The binder covered one face of a β-sheet in an EthD family reductase from Pseudomonadota, along with an exposed strand edge and the helical surface beside it. No binding was measured: every structure and effect described here came from a computational prediction.

Target sequence: MAEQAQPADDAEAVVYVIYQGTPADRFDRGYYLERHLPLVMHAWGRHGLERLTAFFPALEAPGTVAVCECRFRDEASIERSFNSPECEAVMADITRYTDLRSIQLRARPLR

Starting sequence of the 83-residue minibinder: HFSEAQKQELLQLFQDFEENYQNGPEDGTMSKKETLQLFIVELAAFEAQANGNPDEFFEFEFDKDADEEELMEYLYEFREEIR

Here is the predicted structure of the unmutated complex.
Amino acid sequence: MAEQAQPADDAEAVVYVIYQGTPADRFDRGYYLERHLPLVMHAWGRHGLERLTAFFPALEAPGTVAVCECRFRDEASIERSFNSPECEAVMADITRYTDLRSIQLRARPLR
Amino acid sequence: HFSEAQKQELLQLFQDFEENYQNGPEDGTMSKKETLQLFIVELAAFEAQANGNPDEFFEFEFDKDADEEELMEYLYEFREEIR
């Protein structure tokens, strides 16, 4: 039975983690989806991370190689996750799938 | 604030986006709304790299509840600011 926490009440916070590069840059999509994202969910689920969704827009040309939409329960959950002890393992795993640097964008509601 | 080279790069991004949006993803991996949302995210990333510190979170305004028409309006307003 899926217990999936639903969202979206007063302060759901979204972070986009973006990798930009070219088709020549290494980005192992299989490892990312099958190993890294589950590691992230395991590491930060208790700190308020609720959902990860990956997109791969730039399949054949320079641009955005990968985007992960990270939905957190609230903004405090972002801080807890990125300052958690578990963050070290998340960051250390990055070289297993890419040498690209990420950009982290925190989406603010317009209101 | 964008340099002339950055403005041309942004206008090229818009041109590429409009072509891809009209055709839609053939494999159906992304909805049209998701395509619009990710383009807004790409523009924010471009701005962050052009003007920000690479090691910090960059904040951008995003209406997660906007529909496709509202998202298109935001995009065209942004493009007009580039000119």

In the starting model, binder helix 2 lay across the sheet, with L38 against target F55 and V67, and V41 against target Y16 and I18. Binder F58, F60 and F62 paired through backbone hydrogen bonds with the target strand running from Q104 to R108. Each round applied substitutions to the current lead, initially the starting design, and was judged against it.

In round 1, E56T underperformed in silico. Binder E56, a loop residue ahead of the strand, had only grazed target Q104, yet the variant could not be placed reliably on the target. So marginal a contact did not explain the result.

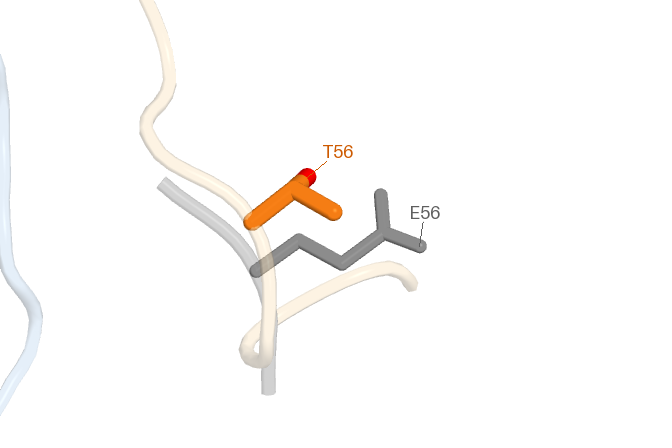
Binder substitution E56T, with no target residue near enough to draw; close-ups show the old side chain in gray, the new one in orange and target residues in blue. These views use one predicted model apiece and draw its polar contacts as dashes; the text goes by what most predictions agree on, which may be fewer bonds.

Round 2 combined E42I+E59T+F62H, and predicted binding was much weaker. Binder E42 had hydrogen-bonded to target T64, while binder E59 had formed a salt bridge, and F62 a backbone hydrogen bond, with target R108. Isoleucine cannot make a side-chain hydrogen bond and threonine carries no charge, but without a dependable model of the complex no single cause could be identified.

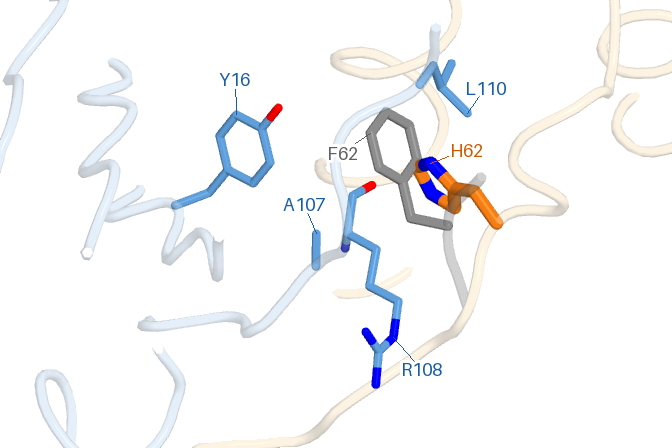
Binder F62H with target Y16, A107, R108 and L110.

With F57L in round 3, the modelled interface improved. The loop phenylalanine had touched target V15, I78, F82 and Q104; leucine kept F82 and Q104 and reached R106. Binder F62 gained a backbone hydrogen bond to target L110, while binder F58 lost one to target Q104. A smaller hydrophobic side chain may have fitted more easily between the target's helix and strand. This variant became the current lead.

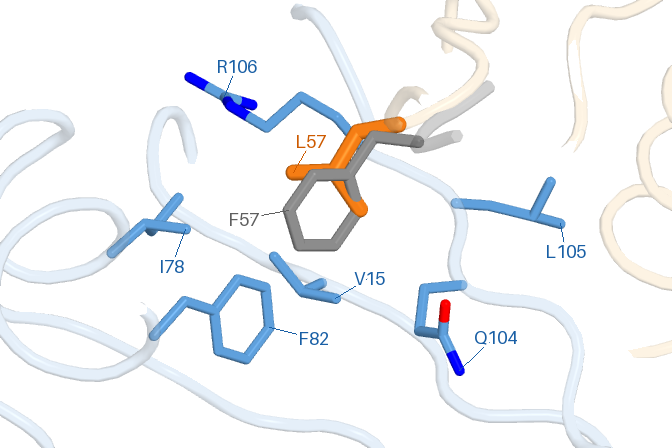
Binder F57L with target V15, I78, F82, Q104, L105 and R106.

Round 4 introduced V41F+E42L into helix 2, a pair expected to reduce affinity sharply. The variant's position on the target was uncertain. Binder V41 had rested on target Y16 and I18, where a ring may have been too bulky, and leucine could not reproduce the hydrogen bond from binder E42 to target T64. Either could have contributed.

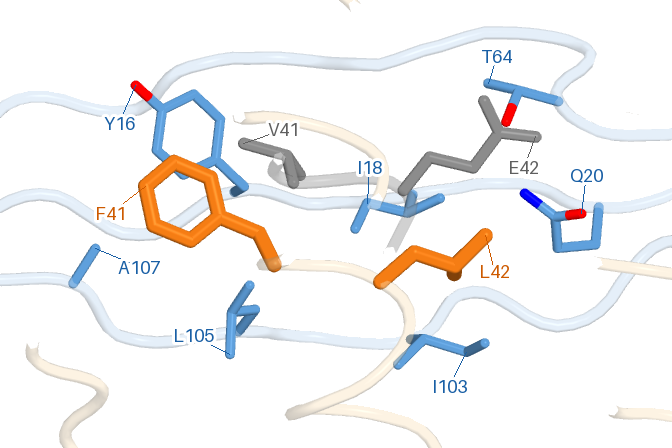
Binder V41F+E42L with target Y16, I18, Q20, T64, I103, L105 and A107.

E19R, in round 5, underperformed by a wide margin in silico. This helix 1 position had made no lasting contact, and arginine only brushed target E60. Farther away, binder F62 lost its backbone hydrogen bond to target R108, and binder D63 left target L110. The charge reversal appeared to act indirectly.

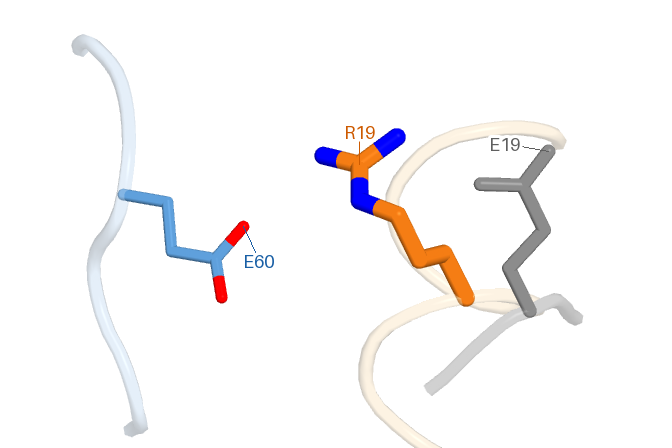
Binder E19R with target E60.

Round 6 tested Q37I+Q49K and left predicted binding essentially unchanged. On helix 2, I37 made a new contact with target Y16, and K49 added a hydrogen bond to target Q20 while staying against I103. Gains and losses elsewhere may have cancelled: binder F58 recovered its backbone bond to target Q104, for example, but binder E34 left target F55. The pair was not retained.

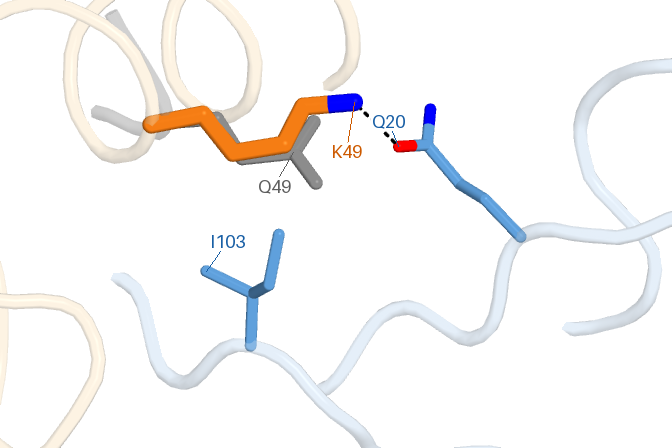
Binder Q49K with target Q20 and I103.

In round 7, F2Y+Q49K+F58T caused the modelled interface to deteriorate markedly. Binder position 2 stayed clear of the target, and K49 now scarcely reached target Q20. Binder T58 kept the contact with target L105 and the backbone bond to R106, but the binder shifted and its E59 lost the salt bridge to target R108. Since Q49K had been tolerated in round 6, removal of the ring at position 58 was a plausible, though unisolated, cause.

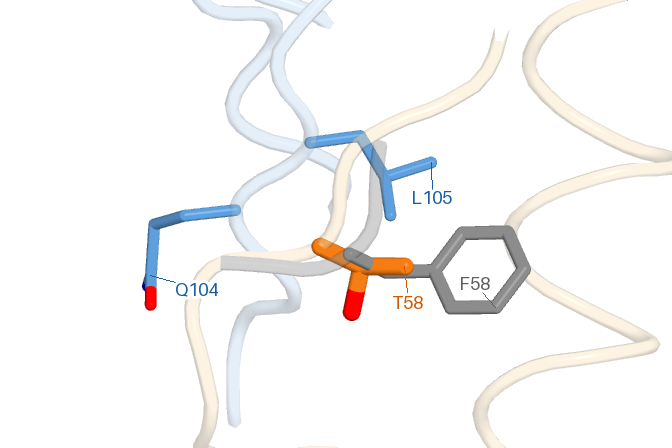
Binder F58T with target Q104 and L105.

Predicted binding was also far weaker with N20Y in round 8. The helix 1 asparagine had no persistent target contact, and tyrosine made only a glancing one with target A58. Binder E34 lost its contact with target F55, but these small changes did not account for the size of the effect.

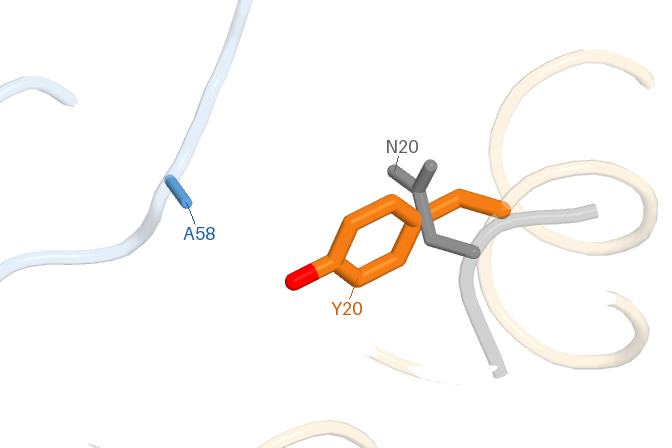
Binder N20Y with target A58.

Round 9 brought together A45V+L57M+E61P, which strongly underperformed in silico. No reliable binding arrangement emerged. In the current lead, binder A45 had lightly touched target I18, Q20, I103 and L105, binder L57 had met target F82, Q104 and R106, and binder E61 had lain against target L110. Valine might have crowded the helix against the sheet, but the three effects could not be separated.

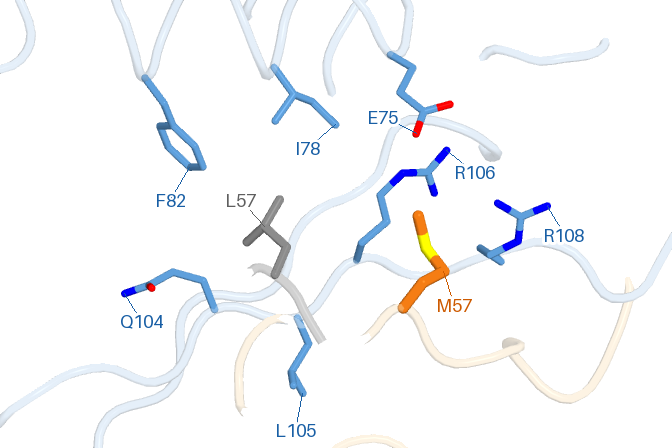
Binder L57M, with the variant overlaid on the earlier design's pose, near target E75, I78, F82, Q104, L105, R106 and R108.

The loop substitutions P54E+D55N+K64P of round 10 were expected to enhance affinity. Binder positions 54 and 55 had no stable target contact before or after. Binder K64 had touched target A11, whereas P64 settled against target V14 and A107, nonpolar neighbors suited to a compact ring that also restricts the backbone. Binder A44 gained target L105, although binder M30 and L38 left target F55. Proline was the likeliest contributor, but was not tested alone here. All three were carried forward.

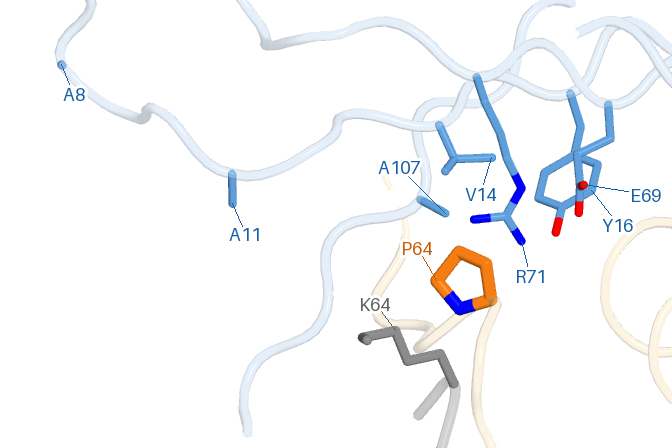
Binder K64P with target A8, A11, V14, Y16, E69, R71 and A107.

In round 11, E34T+N53F+E61V gave weaker predicted binding. Binder T34 and V61 preserved the contacts with target F55 and L110, respectively, and position 53 remained off the interface. Binder L38 moved from target P57 to F55, and binder E42 lost its close contact with target T64. The added hydrophobic side chains found no new partners, but no single substitution explained the decline.

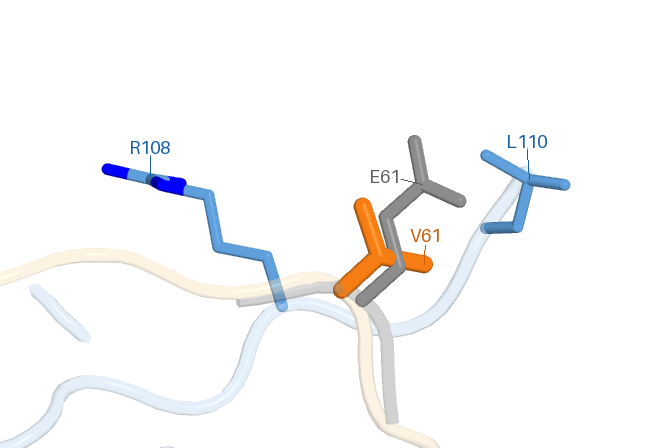
Binder E61V with target R108 and L110.

F62M, in round 12, performed about as well as the current lead in silico. Methionine kept the phenylalanine's contact with target Y16 and the backbone bond to R108, while giving up A107. A sizeable hydrophobic side chain thus seemed sufficient at this position just past the binder's strand, aromatic or not. The current lead kept F62.

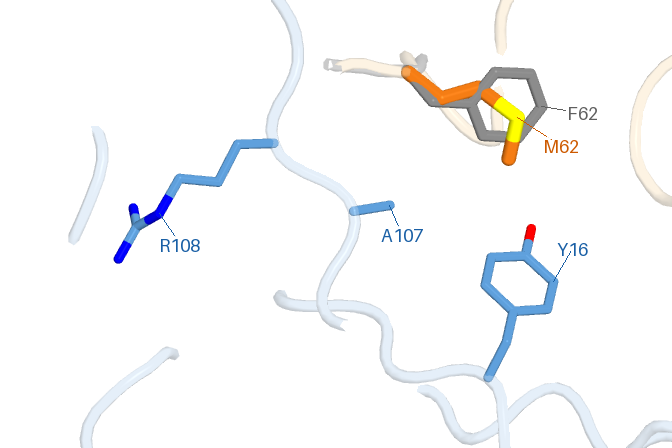
Binder F62M with target Y16, A107 and R108.

Round 13 placed F58L+E59Q in the strand, and the modelled interface deteriorated severely. The variant had no well-defined position on the target. Binder F58 had covered target L105 and paired with Q104 and R106, while binder E59 had formed the salt bridge to target R108. Glutamine would remove a possible repulsion from target E75, but also that salt bridge. The loss of the ring, the charge or both may have been responsible.

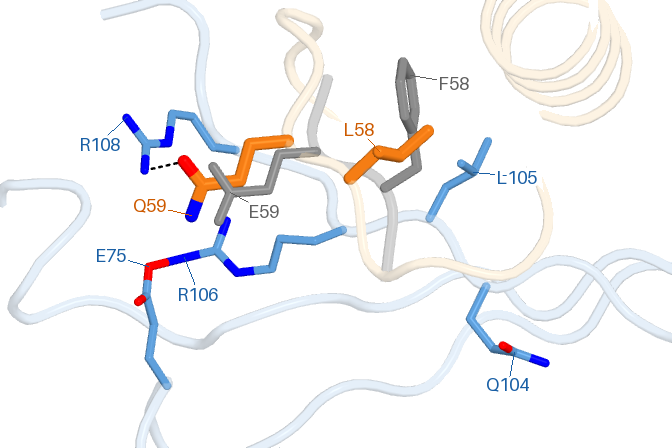
Binder F58L+E59Q with target E75, Q104, L105, R106 and R108.

F60D, alone in round 14, was expected to reduce affinity greatly. Binder F60 had sat at the center of the strand, touching target Y16, L105, R106 and A107 and making backbone bonds to R106 and R108. With aspartate, the complex could no longer be modelled with confidence. A short, charged side chain with little preference for strands probably could neither fill this largely hydrophobic site nor sustain the pairing.

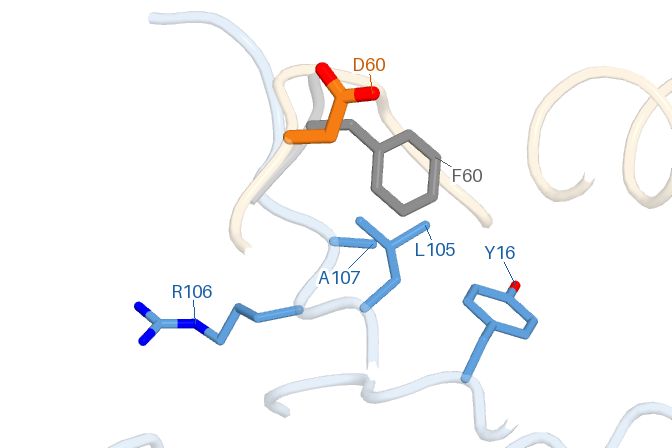
Binder F60D with target Y16, L105, R106 and A107.

For E56H+F62Q in round 15, predicted binding was substantially weaker. Binder H56, like the glutamate, only skimmed target Q104. Binder Q62 retained the backbone bond to target R108 but lost Y16 and A107. The contrast with methionine suggested a need for hydrophobic contact at position 62, although round 1 had shown that replacing E56 could itself be costly.

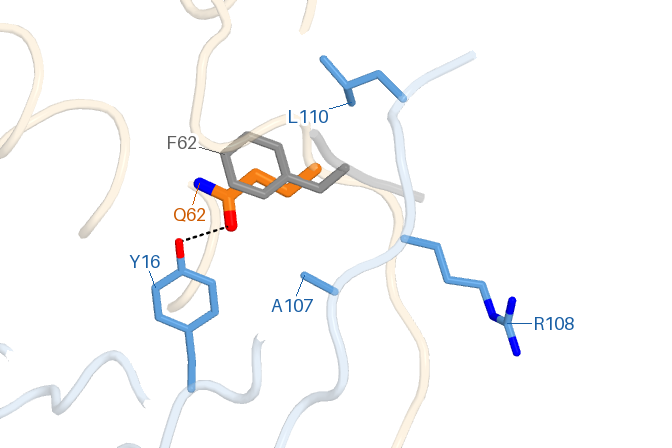
Binder F62Q with target Y16, A107, R108 and L110.

Round 16 tested P64V, which underperformed in silico. Valine still touched target V14 but not A107, and binder F60 lost its contact with target Y16. Because valine is also small and nonpolar, this suggested that proline's shape or rigidity helped to seat the neighboring strand.

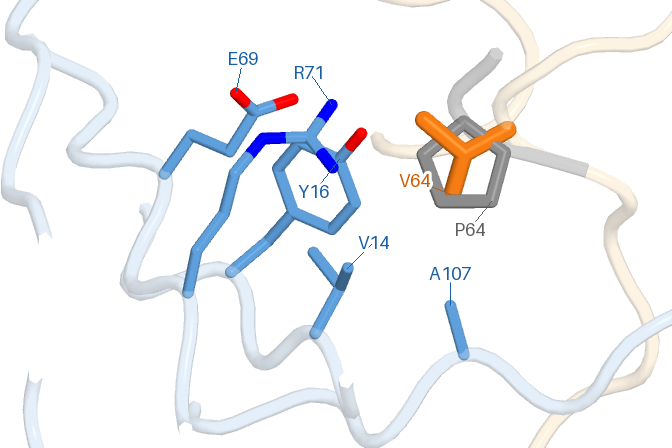
Binder P64V with target V14, Y16, E69, R71 and A107.

With N51Q+E61P in round 17, predicted binding was stronger. Binder position 51 in helix 2 remained out of contact, and P61 lay against target L110 as glutamate had. Binder Q37 gained hydrogen bonds to target Y16 and E69, and binder L38 returned to target F55, while binder E42 lost its close contact with target T64. Proline can suit an edge strand where its backbone nitrogen is not needed for pairing, and it was evidently tolerated here, unlike in the round 9 combination. Neither substitution was isolated, and both entered the current lead.

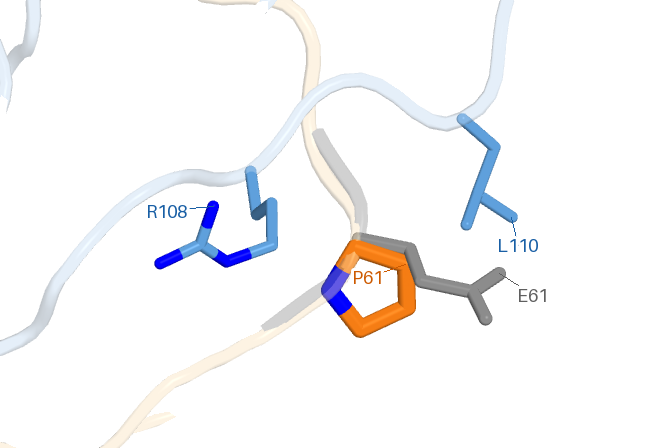
Binder E61P with target R108 and L110.

Round 18 applied E19R to this newer background, and the modelled interface deteriorated. Neither side chain made a lasting target contact, but binder Q37 lost its hydrogen bonds to target Y16 and E69, and binder V41 left target I18. As in round 5, the effect appeared indirect, perhaps through the positioning of the helices.

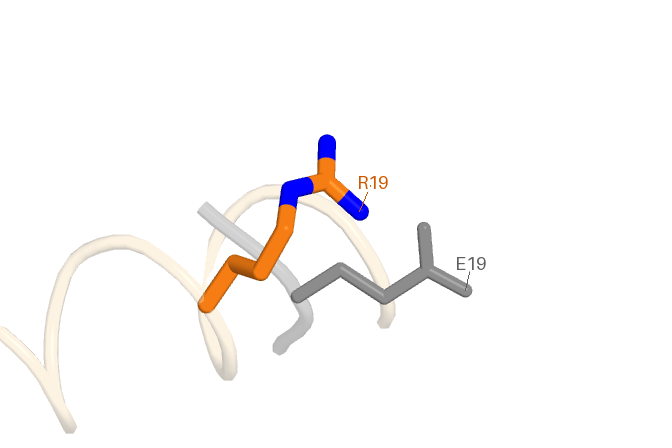
Binder E19R, with no target residue near enough to draw.

The best design was that of round 17, carrying N51Q+P54E+D55N+F57L+E61P+K64P. It far outperformed the starting design in silico, and its interface was predicted with confidence. In this model, binder E54 also touched target I103, and binder N55 hydrogen-bonded to target R101.

Final sequence: HFSEAQKQELLQLFQDFEENYQNGPEDGTMSKKETLQLFIVELAAFEAQAQGNENELFEFPFDPDADEEELMEYLYEFREEIR

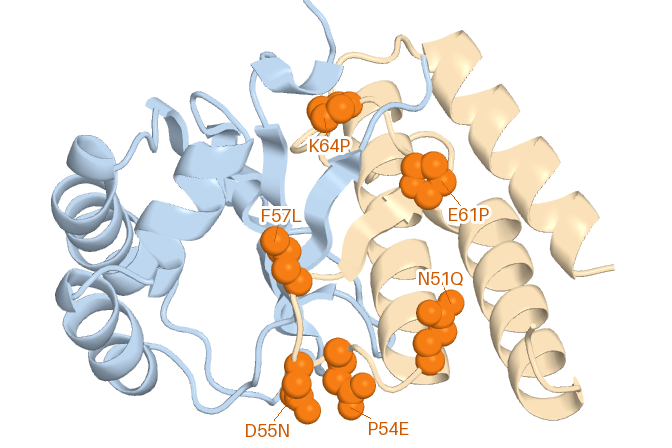
The whole final complex, with the target in pale blue, the binder in pale orange and side chains that differ from the start as orange spheres.

Overall, the predictions favored a binder strand paired with target Q104 to R108, with a large hydrophobic residue at binder position 60 over target Y16, L105 and A107. Around it, they favored leucine over phenylalanine at 57 near target F82, phenylalanine or methionine at 62, and proline at 64 against target V14 and A107, with proline also accommodated at 61. Binder F58 and the E59 salt bridge to target R108 appeared worth keeping, although they were changed only in combinations. On helix 2, the best model placed aliphatic L38, V41, A44 and A45 over the sheet, with Q37 hydrogen-bonded to target Y16 and E69. The predictions disfavored aspartate at binder position 60 and, less certainly, polar residues at 62 or added bulk at 41 and 45. They also disfavored E19R, N20Y and E56T, even though those binder positions had little or no contact with the target.